# Side-chain substitutions in a nanobody directed at a Halomonadaceae STAS domain

The site on this STAS domain-containing protein from Halomonadaceae poses a mixed chemical problem. Its helices carry nonpolar side chains among charged ones, and beside them runs a strand with backbone groups available for hydrogen bonding. A binder has to cover the greasy surface while satisfying the polar atoms around it.

Target sequence: MTTLLSMPQVSLIAQPCALAVQGDLNVNAAAELAAAGVKWLESSRLADVVLDFSGVTKASSAAISVLFEWLRACHSLGIVVTSIALSTPLERLTSLAELDALIGSPNAEA

Starting nanobody (VHH): EVQLVESGGGVVQPGGSLRLSCVASRITYRLLVMAWYRQTPGNQRDWLATIISPSAIVYADSVKGRFTVSRDNAKNTVYLQMNSLRPEDTALYYCRDEQHGYWGQGTLVTVSS

Backbone model:
Amino acid sequence: MTTLLSMPQVSLIAQPCALAVQGDLNVNAAAELAAAGVKWLESSRLADVVLDFSGVTKASSAAISVLFEWLRACHSLGIVVTSIALSTPLERLTSLAELDALIGSPNAEA
Amino acid sequence: EVQLVESGGGVVQPGGSLRLSCVASRITYRLLVMAWYRQTPGNQRDWLATIISPSAIVYADSVKGRFTVSRDNAKNTVYLQMNSLRPEDTALYYCRDEQHGYWGQGTLVTVSS
């Protein structure tokens, strides 16, 4: 267990085959957390990984953006994502149209 | 415990289109973070796309512009629309619940003249 990034309201933690977020992943933290996770994934040489957002305490589109950044990194690096754990706030955000209202995606492929 | 069921595969000519569907075996099981993969004989499964919501989708570069993922929350169904199909797209296509790691059984798509 290694702390990769520690910010006032959120931490990024590496476990043997998991990348975990603990706390409030808000818009102010998202870019730095995303970059730190990508850097760790690039150097890890893992065959597989769990993306663990179960510790994310508040629903936000920023957390989904970080998840997408790490998904693309894993697929580009050939790392198999074995599972994605979501916290209850994040599950609620993703299960209905609430995510679309928050994200306002520029991507027309919906 | 939960099985994902793909459907819509078949034989189609080059340039044709197919729409694949993915549902859970239990109607109450929510499909939250879902992905499509494909596999040719002797190779690993290739990731194609992941969808979280109608406007939150990420595609592999290899299929961007030809394949579209969508979901219908009222039917709890995820779709893969495949257009401009090529012989190289011949594969067994799988949906996967990325949150829990469950795979479907696959549906075969054959593109041949």

Residues are numbered sequentially along each chain, without an antibody numbering scheme. All structures and effects are computed rather than measured, and come from comparing predicted interfaces. Each variant is made from the best design so far, called the parent, and is judged against it.

In the starting model, the binder's CDR2 loop rests on the target's Phe68, Leu71, Arg72 and Thr94. CDR1 touches target Glu91, and CDR3 hydrogen bonds to Glu91 and to the backbone of Val81 and Ile84. From the binder's framework, Trp47 meets target His75 and Asp61 pairs with target Arg72.

(1) Consider leucine 32 to asparagine and valine 33 to isoleucine in CDR1, with glutamine 99 to asparagine in CDR3, which together improve predicted binding. Leu32 lies against the target's charged Glu91, whereas Asn32 packs on Thr94 and hydrogen bonds to it. The larger Ile33 rests on target Ile84 and Leu86, which valine only grazes. Asn99 trades a hydrogen bond to Glu91 for one to the Ile84 backbone. As the binder shifts, its Ile52 gains target Leu71, its Arg71 bonds to the Thr94 backbone, and its Ala56 leaves Phe68. No single substitution can be credited, and all three pass into the new parent.

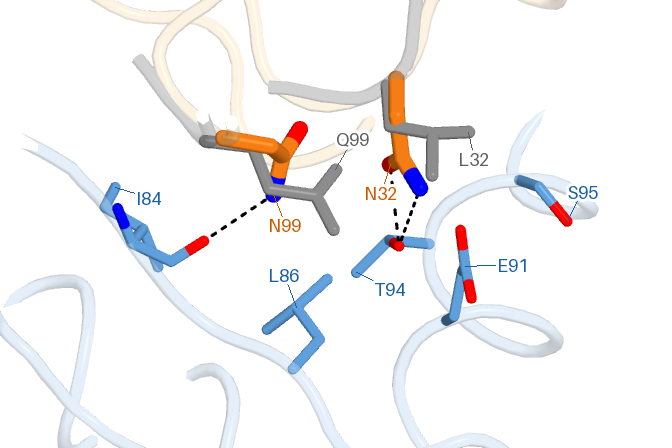
Leucine 32 to asparagine and glutamine 99 to asparagine near target Ile84, Glu91 and Thr94, with old side chains gray, new ones orange and target residues blue. Only one of the repeated predictions is pictured each time, with dashes for its possible hydrogen bonds; some don't hold up in repeat predictions, and the text doesn't count them.

(2) Relative to the parent, isoleucine 57 to phenylalanine in CDR2 gives a far poorer predicted binder. Both side chains only brush target Phe68, so the ring adds no useful packing. The binder moves and its Ile52 loses target Leu67, suggesting that the added bulk disturbs neighboring contacts.

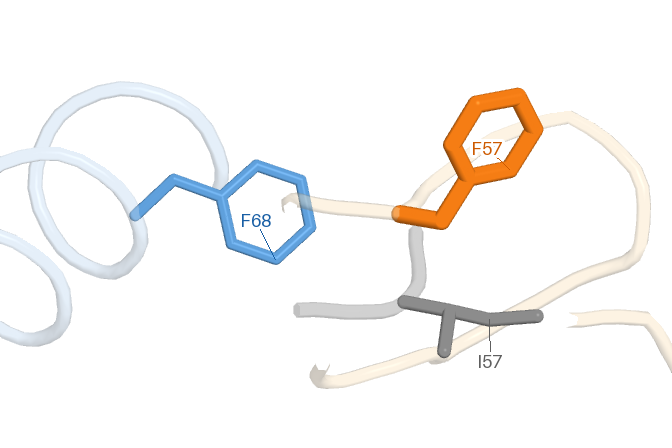
Isoleucine 57 to phenylalanine, shown with target Phe68.

(3) With asparagine 32 to leucine, glutamate 98 to aspartate and asparagine 99 to glutamine, the modelled complex seems much more loosely bound. Leu32 packs on target Glu91 and Ser95, giving up the Thr94 hydrogen bond. Asp98 loses the backbone pairing with target Ile84, which Gln99 now makes. The pose shifts, and the binder gains contacts through Arg30, Ile52 and Ala56 but loses those from Ile52 to target Leu71 and from Arg71 to target Thr94. Two of these substitutions restore starting residues, but their effect cannot be separated from that of Asp98.

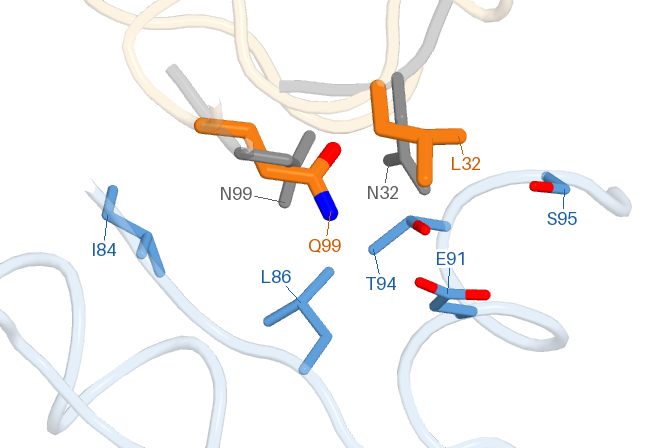
Asparagine 32 to leucine and asparagine 99 to glutamine, with target Ile84, Glu91, Thr94 and Ser95.

(4) The next variant combines asparagine 32 to arginine, isoleucine 33 to leucine and arginine 96 to tyrosine. The computed verdict is a large loss, and no reliable placement of the binder emerges. In the parent, these positions hold target Thr94, the Ile84 and Leu86 side chains, and the backbone of Val81 and Thr82, respectively. Any of the three changes could be responsible.

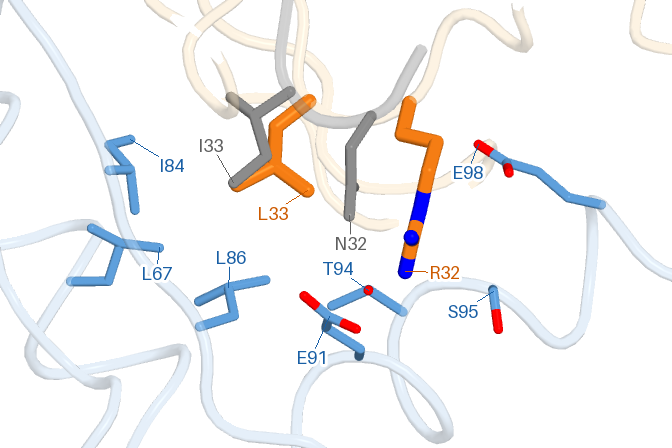
Asparagine 32 to arginine and isoleucine 33 to leucine, near target Ile84, Leu86 and Thr94.

(5) Consider arginine 96 to methionine in CDR3, which worsens predicted binding. Methionine packs on target Thr82 but cannot replace arginine's hydrogen bonds to the backbone of Val81 and Thr82. In the shifted pose, binder Tyr37 reaches target Val80 and Val81, and binder Trp47 reaches Leu71. These gains apparently fall short, as Asn32 packing and the Arg71 hydrogen bond at target Thr94 are lost, along with Ile52 packing on target Leu71.

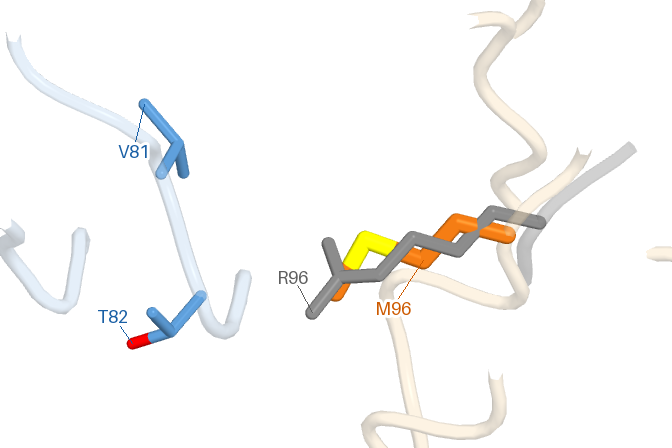
Arginine 96 to methionine, with target Val81 and Thr82.

(6) Relative to the parent, isoleucine 33 to valine, valine 58 to alanine and glycine 101 to proline yield a much weaker predicted binder, with no dependable pose. The first two remove carbon that packs on the target, at Ile84 and Leu86 and, from CDR2, at Phe68, Leu71 and Arg72. Proline also restricts the CDR3 backbone. Lost packing and altered loop shape are both plausible causes.

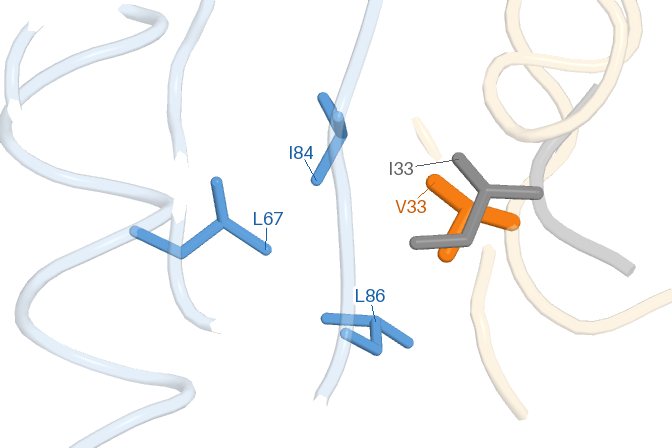
Isoleucine 33 to valine, with target Leu67, Ile84 and Leu86.

(7) With valine 58 to serine, glutamate 98 to phenylalanine and glycine 101 to serine, the complex is predicted to be far less stable, and its arrangement is uncertain. Serine 58 offers a hydroxyl where valine covers a largely nonpolar target patch. Phenylalanine adds bulk where the binder pairs with the backbone of target Ile84. The individual costs remain unresolved.

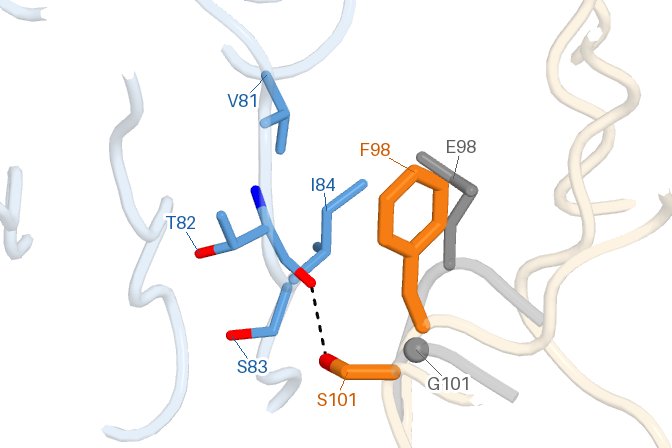
Glutamate 98 to phenylalanine and glycine 101 to serine, beside target Val81 to Ile84.

(8) For isoleucine 33 to glycine alone, the computed result is a large loss, without a credible bound structure. Glycine removes the entire side chain that covers target Ile84 and Leu86 and makes the backbone more flexible. Nonpolar bulk here therefore appears important to seating CDR1.

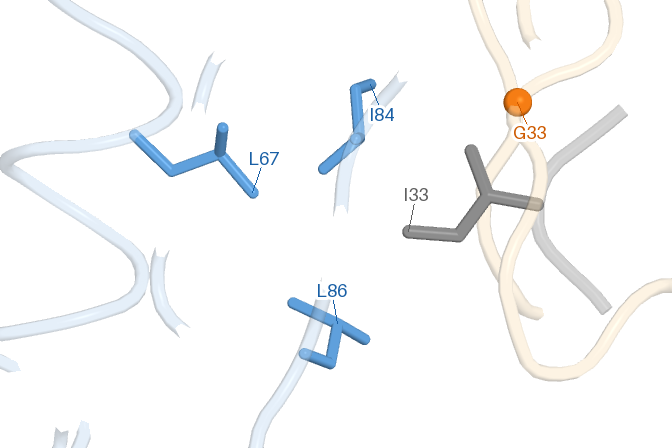
Isoleucine 33 to glycine, with target Leu67, Ile84 and Leu86.

(9) Consider serine 53 to tyrosine, arginine 96 to methionine and glycine 101 to leucine, which sharply worsen predicted binding and leave the pose undetermined. In the parent, Ser53 of CDR2 has no consistent target contact and Gly101 only skims target Thr82. Since Met96 alone costs less, one or both of the enlarged side chains probably add to the damage.

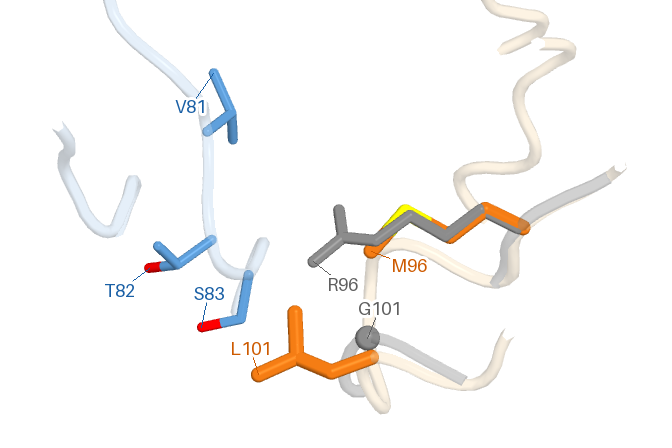
Arginine 96 to methionine and glycine 101 to leucine near target Val81, Thr82 and Ser83, with the variant laid onto the parent's pose.

(10) Relative to the parent, arginine 96 to serine makes a far poorer predicted binder, which cannot be placed with confidence. Serine is probably too short to reach the backbone of target Val81 and Thr82. Taken with the milder loss for methionine, this suggests that both the length and the hydrogen bond donors of arginine matter.

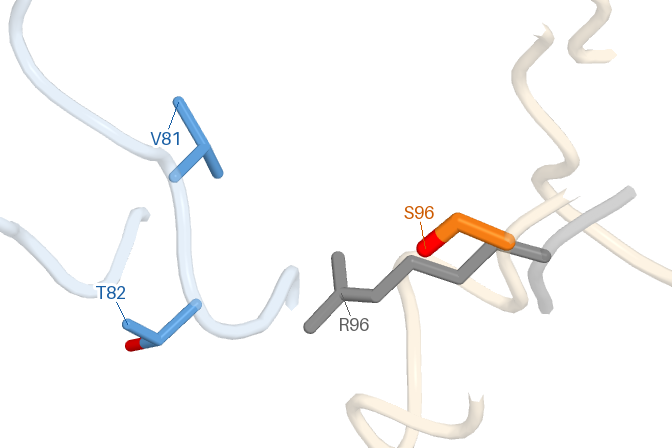
Arginine 96 to serine, with target Val81 and Thr82.

(11) With isoleucine 52 to threonine in CDR2, the modelled complex seems much looser and has no well-defined pose. Ile52 packs into a hydrophobic cluster of target Ile64, Leu67, Phe68 and Leu71. Threonine keeps the branched shape but is smaller and polar, so it likely underfills the site and leaves a hydroxyl without a partner.

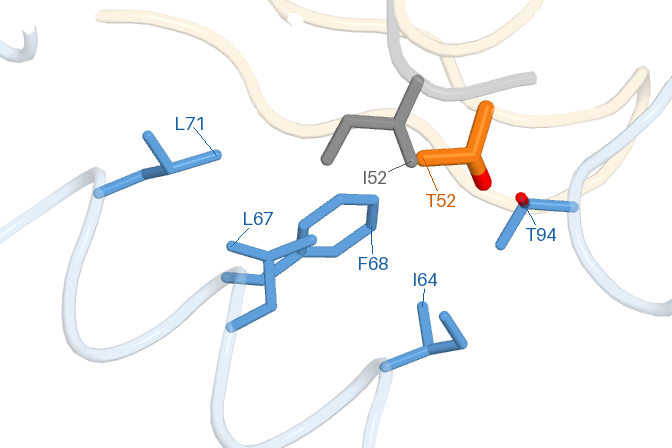
Isoleucine 52 to threonine, with target Ile64, Leu67, Phe68, Leu71 and Thr94.

(12) This variant carries isoleucine 33 to valine, alanine 56 to proline and glycine 101 to leucine. The prediction is a large loss, with no trustworthy pose. Valine presumably thins the packing on target Ile84 and Leu86, although the starting design accommodates it. Ala56 and Gly101 scarcely meet target Ile64 and Thr82, so their replacements may act through loop shape.

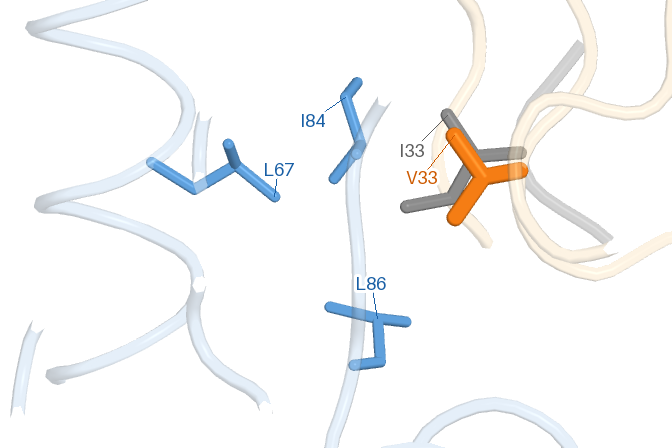
Isoleucine 33 to valine, near target Leu67, Ile84 and Leu86.

(13) Consider asparagine 32 to phenylalanine, isoleucine 57 to glutamate and asparagine 99 to methionine, which greatly weaken predicted binding and give no settled complex. Neither phenylalanine nor methionine can reproduce the asparagines' hydrogen bonding to target Thr94 and the Ile84 backbone. Glutamate also puts a charge near target Phe68. Each change could contribute.

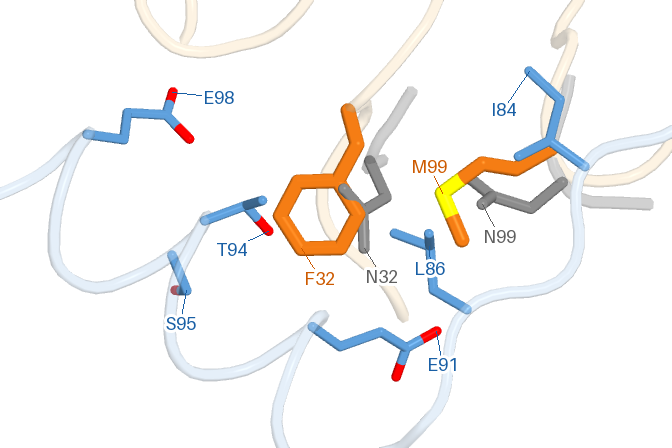
Asparagine 32 to phenylalanine and asparagine 99 to methionine, with target Ile84, Glu91 and Thr94.

(14) Relative to the parent, alanine 56 to phenylalanine, isoleucine 57 to threonine and glycine 101 to phenylalanine produce a much poorer predicted binder of uncertain orientation. The original residues make only glancing contact with target Ile64, Phe68 and Thr82, so lost contacts do little to explain this. The two new rings may be difficult to accommodate.

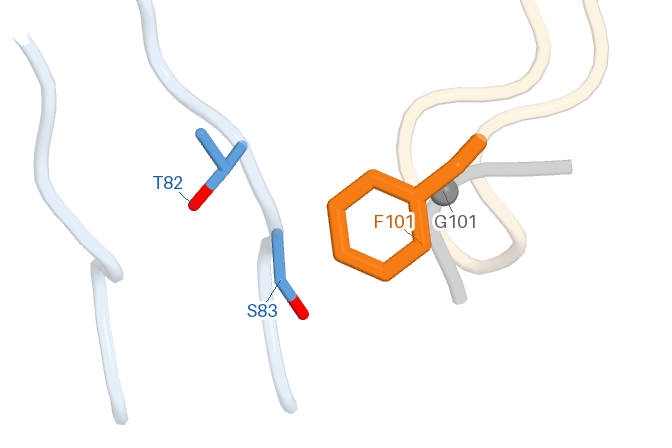
Glycine 101 to phenylalanine, with target Thr82 and Ser83.

(15) With isoleucine 57 to leucine, the modelled complex seems more loosely bound. Both isomers sit at the fringe of target Phe68, and the contacts do not account for the difference. Isoleucine's branching close to the backbone may help to shape CDR2.

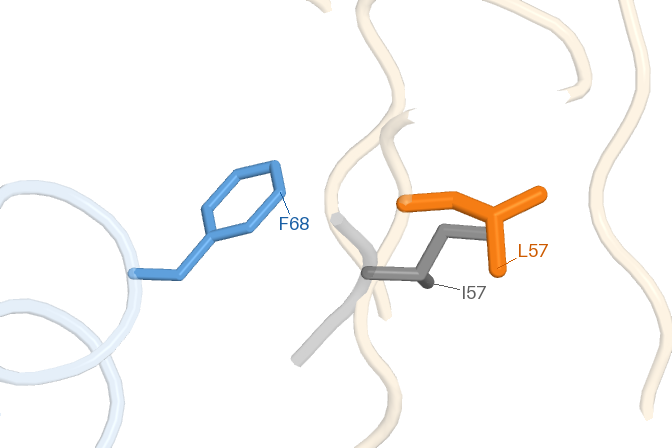
Isoleucine 57 to leucine, with target Phe68.

(16) For glycine 101 to alanine, the computed verdict is a loss. Contact with target Thr82 stays marginal and offers no explanation. Because even a methyl group is unfavorable, CDR3 may need the backbone freedom of glycine, consistent with every replacement tried here.

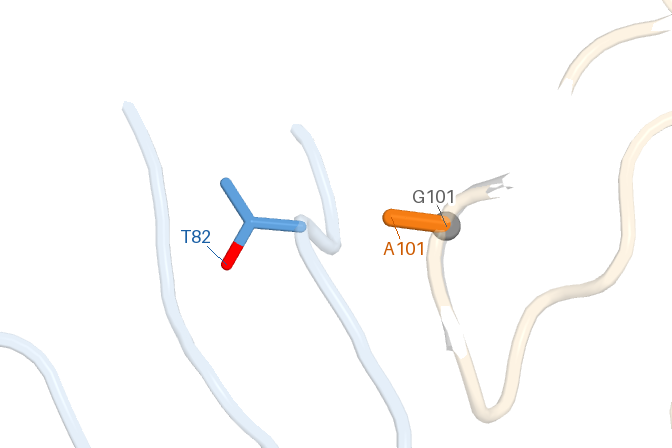
Glycine 101 to alanine beside target Thr82, with the parent laid onto the variant's pose.

(17) Consider valine 58 to isoleucine, which improves predicted binding. Ile58 packs on the same target residues as valine, namely Phe68, Leu71 and Arg72, and its extra carbon probably fills the space more fully. Elsewhere, binder Arg30 gains a salt bridge with target Asp100. The substitution is carried forward.

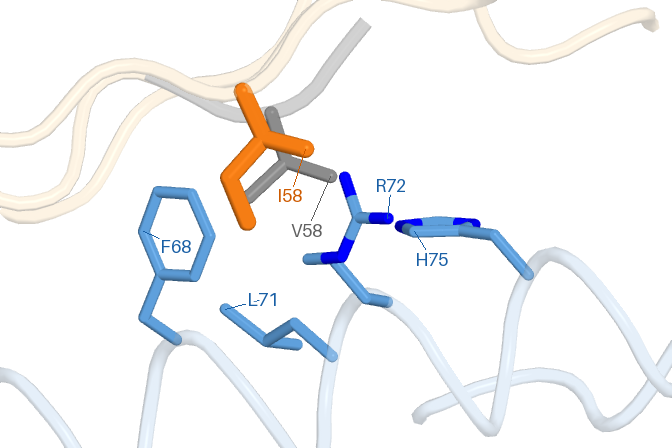
Valine 58 to isoleucine, with target Phe68, Leu71, Arg72 and His75.

The best design overall is variant 17, which differs from the start by Asn32, Ile33, Ile58 and Asn99. It is predicted to bind far better than the starting nanobody, with a confidently modelled interface.

Final sequence: EVQLVESGGGVVQPGGSLRLSCVASRITYRLNIMAWYRQTPGNQRDWLATIISPSAIIYADSVKGRFTVSRDNAKNTVYLQMNSLRPEDTALYYCRDENHGYWGQGTLVTVSS

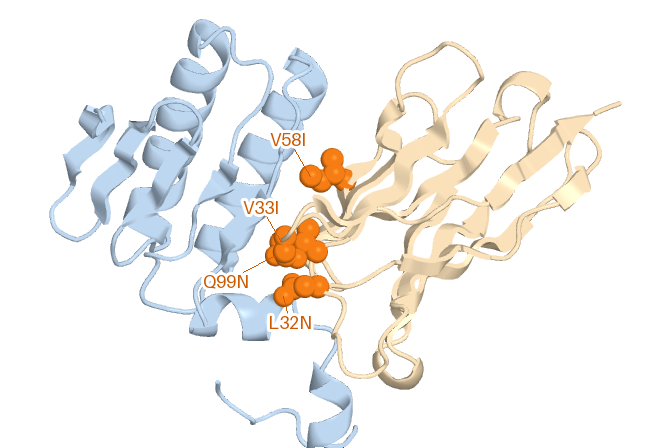
The final complex, with the target pale blue, the binder pale orange and side chains that differ from the start as orange spheres.

For this target, the predictions favor a binder with branched nonpolar side chains at the center of the interface. Ile52 and Ile58 cover the target helix from Ile64 to Arg72, while Ile33 covers target Ile84 and Leu86. Around them, the favored design makes specific polar contacts. Its long Arg96 reaches the backbone of target Val81 and Thr82, and its Glu98 and Asn99 pair with the Ile84 backbone. Binder Asn32 and Arg71 hold target Thr94, although the two asparagines are never tested singly. At the edges, binder Trp47 meets target His75, Arg30 pairs with Asp100, and Leu31, Arg71 and Asn73 gather around target Leu96.

The predictions argue against stripping the side chain from binder position 33, making position 52 smaller and polar, or removing the arginine at 96. They also favor keeping Ile57 and Gly101, where every replacement tried is unfavorable even though these residues hardly touch the target.